User: What surface of the target does this nanobody cover?

Model: It starts on a patch of strands and adjoining loops, both hydrophobic and charged, on a Bacteroidales type I restriction enzyme HsdR N-terminal domain-containing protein. All structures and outcomes here are computed from predicted complexes, not measured.

User: Here are the sequences, numbered sequentially rather than by an antibody scheme.

Target: MADGRAEIFDPLRKKRVALTPEEHVRQYFIQWLHKERGYPLALMMSEYAITYNTRSFRCDIVCFDRNLKPLVAVECKAPGVKIDNTVIEQVTRYNMALNVRYVVITNGVTTYALALDDEKQKYLYIDDIPEFSKALR

Starting binder: DVQLVESGGGLVQPGGSLRLSCAASESISIYSKMAWYRQGPGEQRELVAVISSDESPTYADSVKGRFTISRDNAKNMVYLLMSNLRPEDTAVYYCNRARGLPWGQGTQVTVSS

Predicted structure:
Amino acid sequence: MADGRAEIFDPLRKKRVALTPEEHVRQYFIQWLHKERGYPLALMMSEYAITYNTRSFRCDIVCFDRNLKPLVAVECKAPGVKIDNTVIEQVTRYNMALNVRYVVITNGVTTYALALDDEKQKYLYIDDIPEFSKALR
Amino acid sequence: DVQLVESGGGLVQPGGSLRLSCAASESISIYSKMAWYRQGPGEQRELVAVISSDESPTYADSVKGRFTISRDNAKNMVYLLMSNLRPEDTAVYYCNRARGLPWGQGTQVTVSS
Repeated sequence: MADGRAEIFDPLRKKRVALTPEEHVRQYFIQWLHKERGYPLALMMSEYAITYNTRSFRCDIVCFDRNLKPLVAVECKAPGVKIDNTVIEQVTRYNMALNVRYVVITNGVTTYALALDDEKQKYLYIDDIPEFSKALR
Repeated sequence: DVQLVESGGGLVQPGGSLRLSCAASESISIYSKMAWYRQGPGEQRELVAVISSDESPTYADSVKGRFTISRDNAKNMVYLLMSNLRPEDTAVYYCNRARGLPWGQGTQVTVSS
């Protein structure tokens, strides 16, 4: 096999990017969010950096509500990368300070979805993120 | 990283209009998205409008129909035309790209009767 580098079109950045294993996971999840959960592509950004006070946190995918507030944050890993509780705690800690309602961590094989509780004190595991229209509530 | 200089803010009455400008230190044609943010008193910085490289805009519902974002890639400029301004639009306005977050000083918009 020639180990040439493939490219994939990124509809969020509107350009072709290198197709790494992580990028494959990211692009798959973008399409899943849009086609299976109704999240508008116009309200998604890839590799978006959210700043809170003096700290900055970059998300692989962010879905926004209609007021352009972050609603869903997705962390994508390559398929060979194990997702353990340390990774989950790091991702949720940053997003809790920003009141991001839903957090997803995925490597394309295993996916964890979490929702911020009503008191905004912790994230609770959920089976799946809701469709866009329901997530807006 | 890119340096961004916002201008065009000021004091305006409710219902008034302002045009904000953002001058970038390097070509913005390579950026897929440029955006305007605002930060009100005691508030977190929030995204207000985004413009893609194909000039397609997206707006927060709170400003839709009142604000118009545009970009001029040849002049390395991003604009925000604000009309029918309300007191809740009072904020420091910043432009930026969606990635790599050096912030400029922003430009103050104050809507007061």

One variant combines S52D, S56N and R99L. Binder S52 and S56 graze target K14, while R99 forms a salt bridge with target E47 near positively charged R13 and R58. Is the prediction beneficial, detrimental or neutral?

Model: Detrimental, with no reliable placement on the target. Leucine cannot keep the salt bridge, but any of the three substitutions could be responsible.

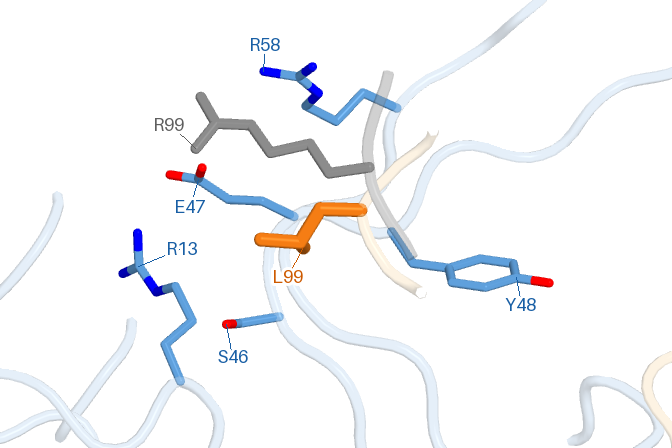
R99L near target R13, E47 and R58, with the old side chain gray, the new one orange and target residues blue. Throughout, dashed lines are the polar contacts of just the one model drawn; only those that persist from model to model count as bonds in the text.

User: Binder S32, in CDR1, rests against target R13. Does S32Y leave predicted binding better or worse than the running best, still the starting design?

Model: Worse. The binding position becomes uncertain, perhaps because a large ring fits poorly beside R13 in this arrangement.

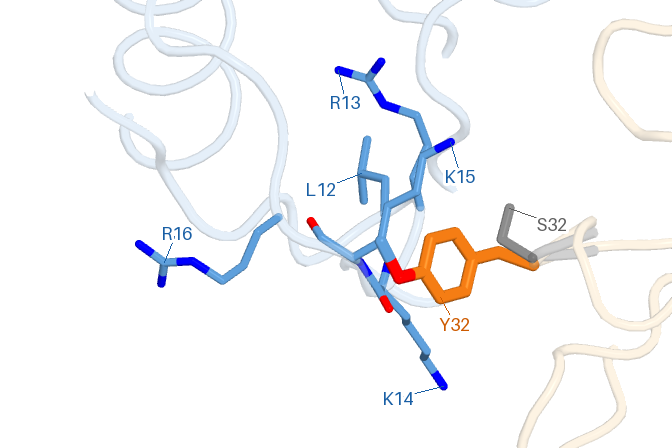
S32Y beside target residues L12 to R16.

User: How does S32Y with R99S fare, changing both that R13 contact and the bridge to target E47?

Model: It is predicted to fare worse, again without a settled position. Shortening residue 99 does not rescue the tyrosine variant.

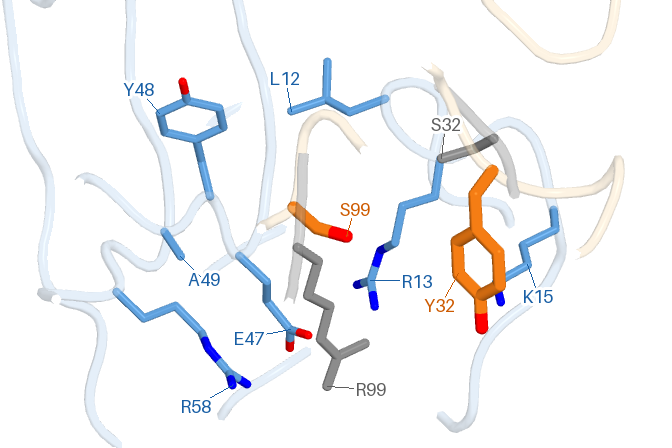
R99S and S32Y laid onto the earlier pose, near target R13, E47 and R58.

User: In CDR3, A98 touches target Y48 and makes a backbone hydrogen bond with A49, while L101 has no lasting contact. What label fits A98G with L101W?

Model: Detrimental, by prediction, and no dependable complex emerges. Glycine may loosen the loop, or tryptophan may crowd it.

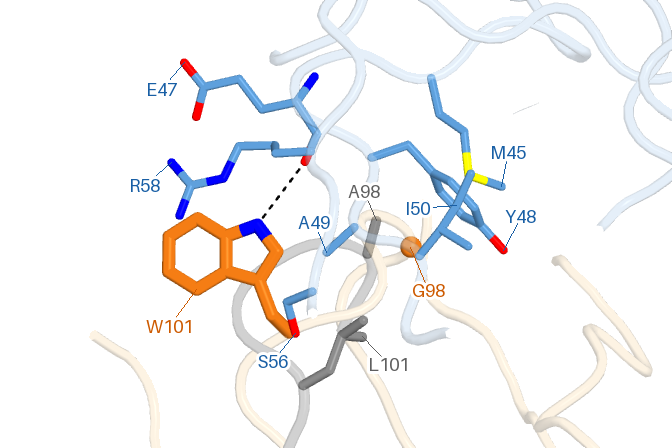
A98G and L101W near target Y48, A49 and S56.

User: Is binding predicted to be better or worse with L101P alone, at that same non-contacting position?

Model: Far better, making this the running best. Proline only brushes target S56, but binder W103 gains contact with target T51. R99 loses its close packing with target E47 while keeping the salt bridge. Proline restricts the backbone, so it plausibly holds CDR3 in a useful shape.

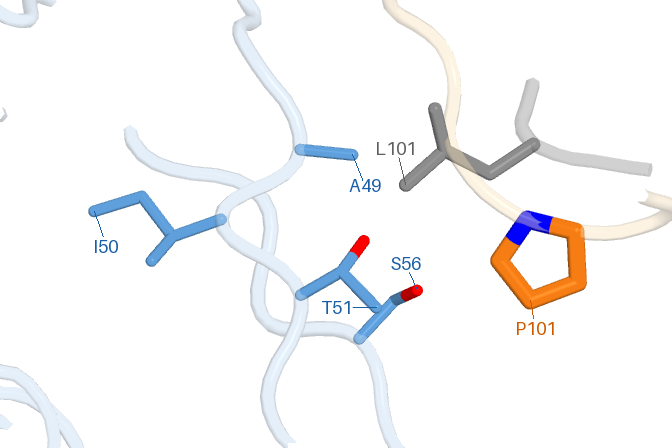
L101P near target A49, T51 and S56.

User: Binder V50 lies against target M45, G100 skims target A49 and T51, and P101 brushes target S56. How do V50L, G100S and P101E fare together?

Model: Far worse in the prediction, with no trustworthy placement. Losing the helpful proline is one suspect, though the other substitutions may contribute.

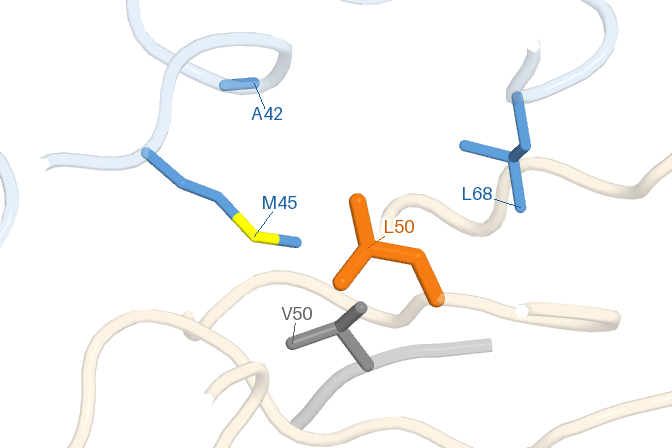
V50L near target A42, M45 and L68.

User: Binder D54 and R99 form salt bridges with target K14 and E47 respectively, and Y59 grazes target R66 and L68. How would you label D54Y, Y59L and R99Y together?

Model: Strongly detrimental, as modelled. The binder finds no clear position, possibly because two charge pairs disappear at once.

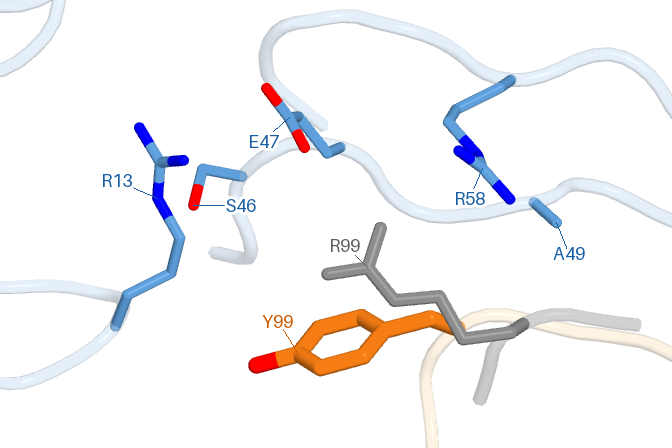
R99Y laid onto the earlier pose, near target R13, E47 and R58.

User: Are A98L and P101S together better or worse? Alanine touches target Y48, and proline brushes target S56.

Model: Predicted binding is worse. Leucine reaches target M45 as well as Y48 and makes a backbone hydrogen bond with A49, but serine has no lasting contact. Binder Y37 loses its hydrogen bond to target Y48, and W103 leaves target T51. Removing proline may cost more than leucine adds.

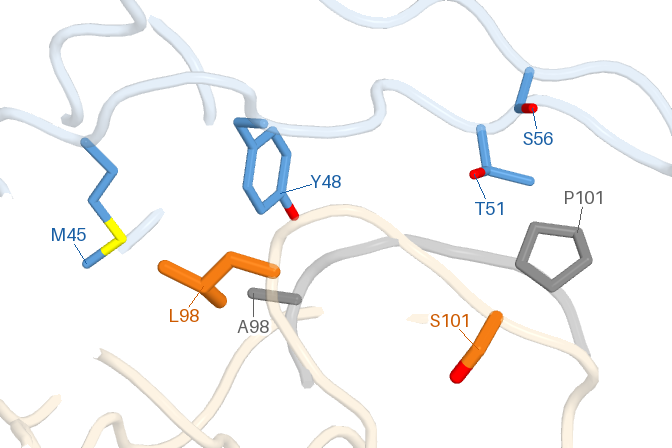
A98L and P101S near target M45, Y48, T51 and S56.

User: How does D54T with G100T fare? The aspartate pairs with target K14, and the glycine skims target A49 and T51.

Model: It is predicted to fare far worse, without a reliable pose. Threonine cannot replace the charge at 54 and may strain the loop at 100.

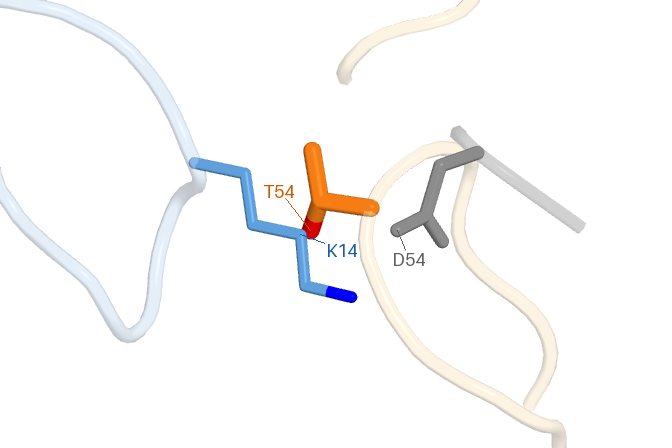
D54T laid onto the earlier pose, beside target K14.

User: Binder S32 touches target R13, S52 touches target K14, and G100 sits by target A49 and T51. What label goes with S32N, S52L and G100D?

Model: Strongly detrimental in the model, with placement unresolved. Three small residues grow, so crowding is plausible, but no single cause stands out.

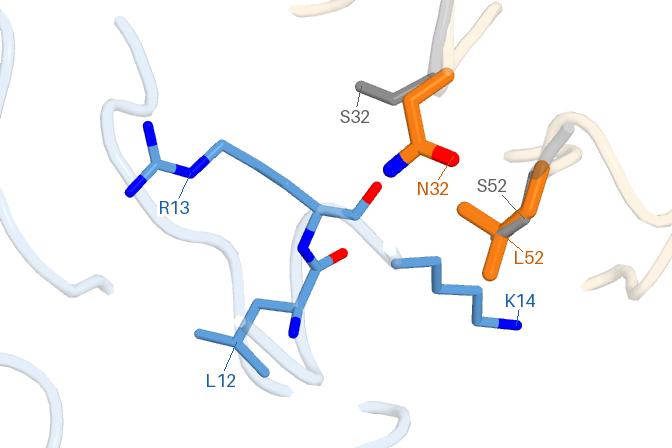
S32N and S52L laid onto the earlier pose, near target L12, R13 and K14.

User: Binder T58, in CDR2, lightly contacts target A42, L43 and L68. Is T58I better or worse?

Model: Far worse by prediction, with no convincing complex. Isoleucine would seem to suit those hydrophobic neighbours, so the contacts do not explain this.

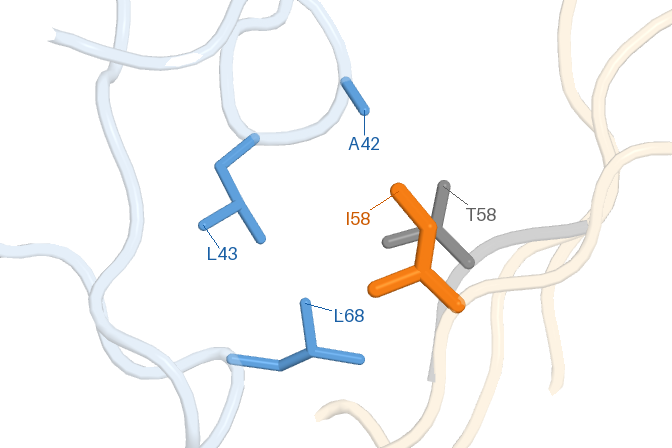
T58I near target A42, L43 and L68.

User: With P101 in place, S32 still rests on target R13. How does S32Y fare here?

Model: It is expected to fare far worse, and the position is again uncertain. Proline apparently does not help the ring fit.

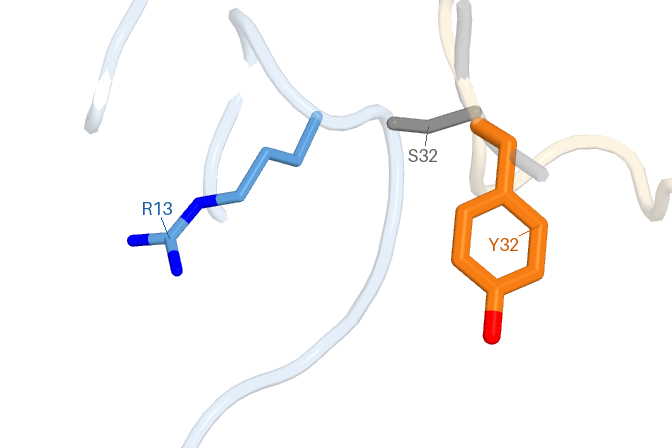
S32Y beside target R13.

User: Binder A98 touches target Y48, while R99 bonds to target E47 through both a salt bridge and a backbone hydrogen bond, near target R58. What is the label for A98D with R99S?

Model: Beneficial, as predicted, so both join L101P in the running best. The binder shifts. D98 contacts target R13, M45 and S46, hydrogen bonding to the side chain and backbone of S46. S99 contacts target M45 and Y48 and also bonds to the S46 backbone.

Binder K33 now touches target A42 and bonds to the M44 backbone, and binder D1 pairs with target K15. Binder S32, Y37 and Q44 lose their respective links to target R13, Y48 and Y52. Short polar side chains may let CDR3 settle against the strand, though neither substitution can take sole credit.

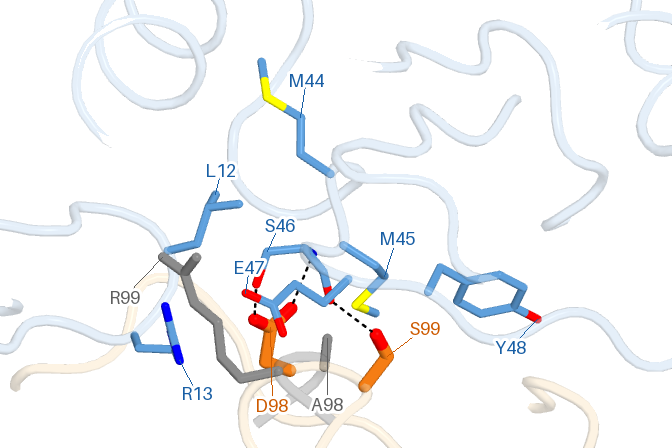
A98D and R99S near target M45, S46 and Y48, with the old binder laid onto the new pose.

User: Binder S52 now grazes target A42, and T58 lies against target L43, R66 and L68. Does S52T with T58H leave binding better or worse?

Model: Far worse, the model says. T52 sits more firmly on target A42 and K33 gains a bond to the target L41 backbone, but H58 loses target R66 and the bridge from D1 to target K15 goes. Histidine may fit poorly, though its effect is not isolated.

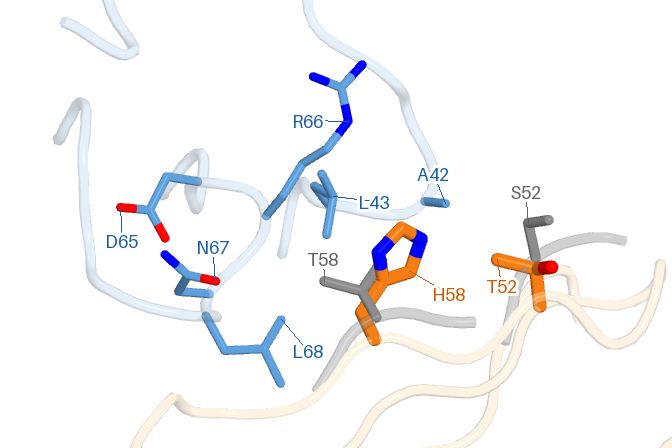
T58H and S52T near target A42, L43, R66 and L68.

User: How do S32Y, T58I and R97K fare together? S32 now skims target P11, L12, K14, L41 and A42, T58 touches target L43, R66 and L68, and R97 sits near the like charge of target K15.

Model: They are predicted to fare better, and all three enter the running best. Y32 lies against target L41 and A42 and hydrogen bonds to the A42 backbone. I58 keeps threonine's three partners, while K97 has no persistent contact, perhaps easing repulsion.

Binder K33 and Q44 gain bonds to the backbones of target L41 and A49 respectively, and E55 meets target A42. Salt bridges from binder D1 to target K15 and from D61 to target K69 disappear. S32Y and T58I each hurt on their own earlier, so the shifted pose may be what accommodates them, although R97K could also matter.

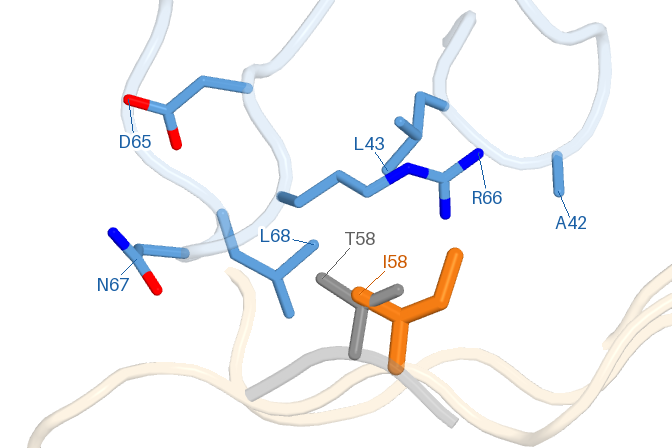
T58I near target L43, R66 and L68.

User: Binder S99 touches target M45 and Y48 and bonds to the S46 backbone. Which label suits S99E?

Model: Strongly detrimental in the prediction, leaving no credible placement. Glutamate may be too long for this spot, and it brings negative charge near binder D98 and target E47.

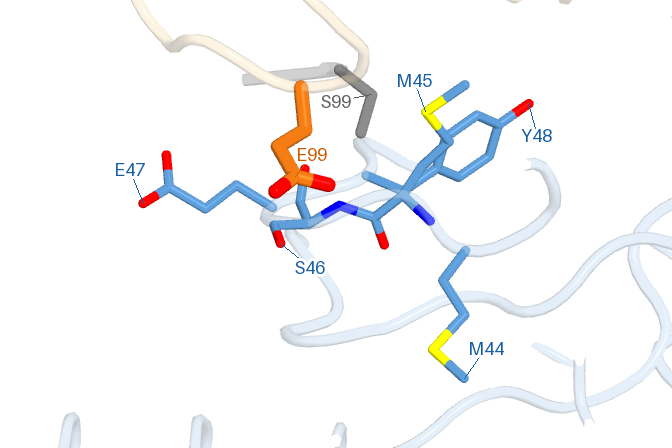
S99E laid onto the earlier pose, near target M45, S46, E47 and Y48.

User: Binder S53 has no lasting contact, I58 touches target L43, R66 and L68, and D98 touches target M45 and bonds to S46. Are S53R, I58F and D98E together better or worse?

Model: Predicted binding is far worse. R53 approaches the like charge of target K14, and F58 keeps the same partners. E98 trades the S46 bonds for contact with target R13 and a salt bridge with K15. Binder Y32 and Q44 lose their bonds to the backbones of target A42 and A49, and E55 leaves A42. Aspartate's shorter reach may matter more than charge alone, but the substitutions are not separated.

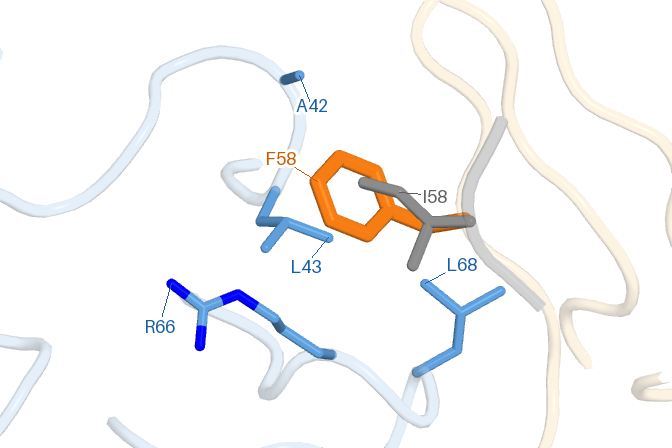
I58F near target A42, L43, R66 and L68.

User: How do S53Y, Y59S and D98K fare? S53 lacks a regular partner, Y59 grazes target R66, N67 and L68, and D98 holds target M45 and S46.

Model: Far worse, as computed, with no dependable pose. Lysine cannot accept aspartate's hydrogen bonds, which may explain part of the loss.

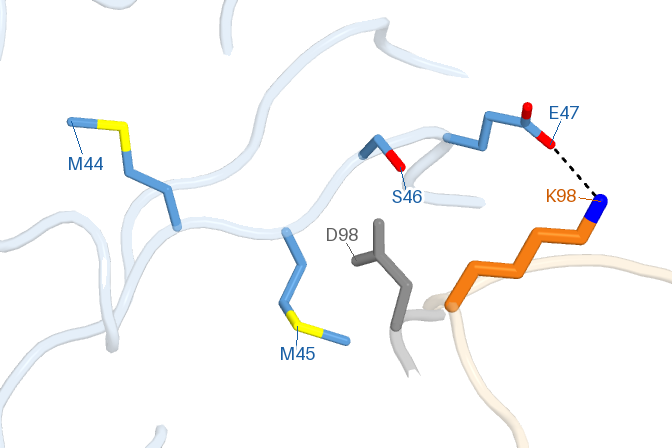
D98K near target M44, M45, S46 and E47.

User: Which design is best overall, and what does this target want?

Model: The best carries S32Y, T58I, R97K, A98D, R99S and L101P. It has a confidently modelled interface and is predicted to bind far better than the start.

Its sequence is: DVQLVESGGGLVQPGGSLRLSCAASESISIYYKMAWYRQGPGEQRELVAVISSDESPIYADSVKGRFTISRDNAKNMVYLLMSNLRPEDTAVYYCNKDSGPPWGQGTQVTVSS

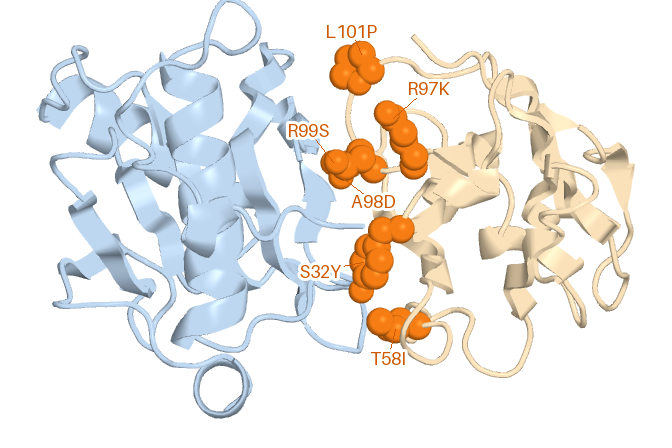
The final complex, with the target pale blue, the binder pale orange and side chains that differ from the start as orange spheres.

The predictions favor hydrophobic cover for target L43, M45, F64 and L68, supplied by binder L47, V50, I58 and A60. They also favor hydrogen bonds to the target's backbone: tyrosine at binder 32 for A42, lysine at 33 for L41 and M44, and glutamine at 44 for A49 and T51. At the edge, binder E55 pairs with target R66, and K64 bonds to target N67.

In CDR3, they favor short polar residues facing target S46, namely aspartate at 98 and serine at 99, with proline at 101. They disfavor glutamate at 99 and, less certainly because other substitutions came along, longer residues at 98, rings at 58, and replacing G100 or P101. Tyrosine at 32 and isoleucine at 58 are favored only with the shifted pose and alongside K97, so their benefit should not be assumed in another arrangement.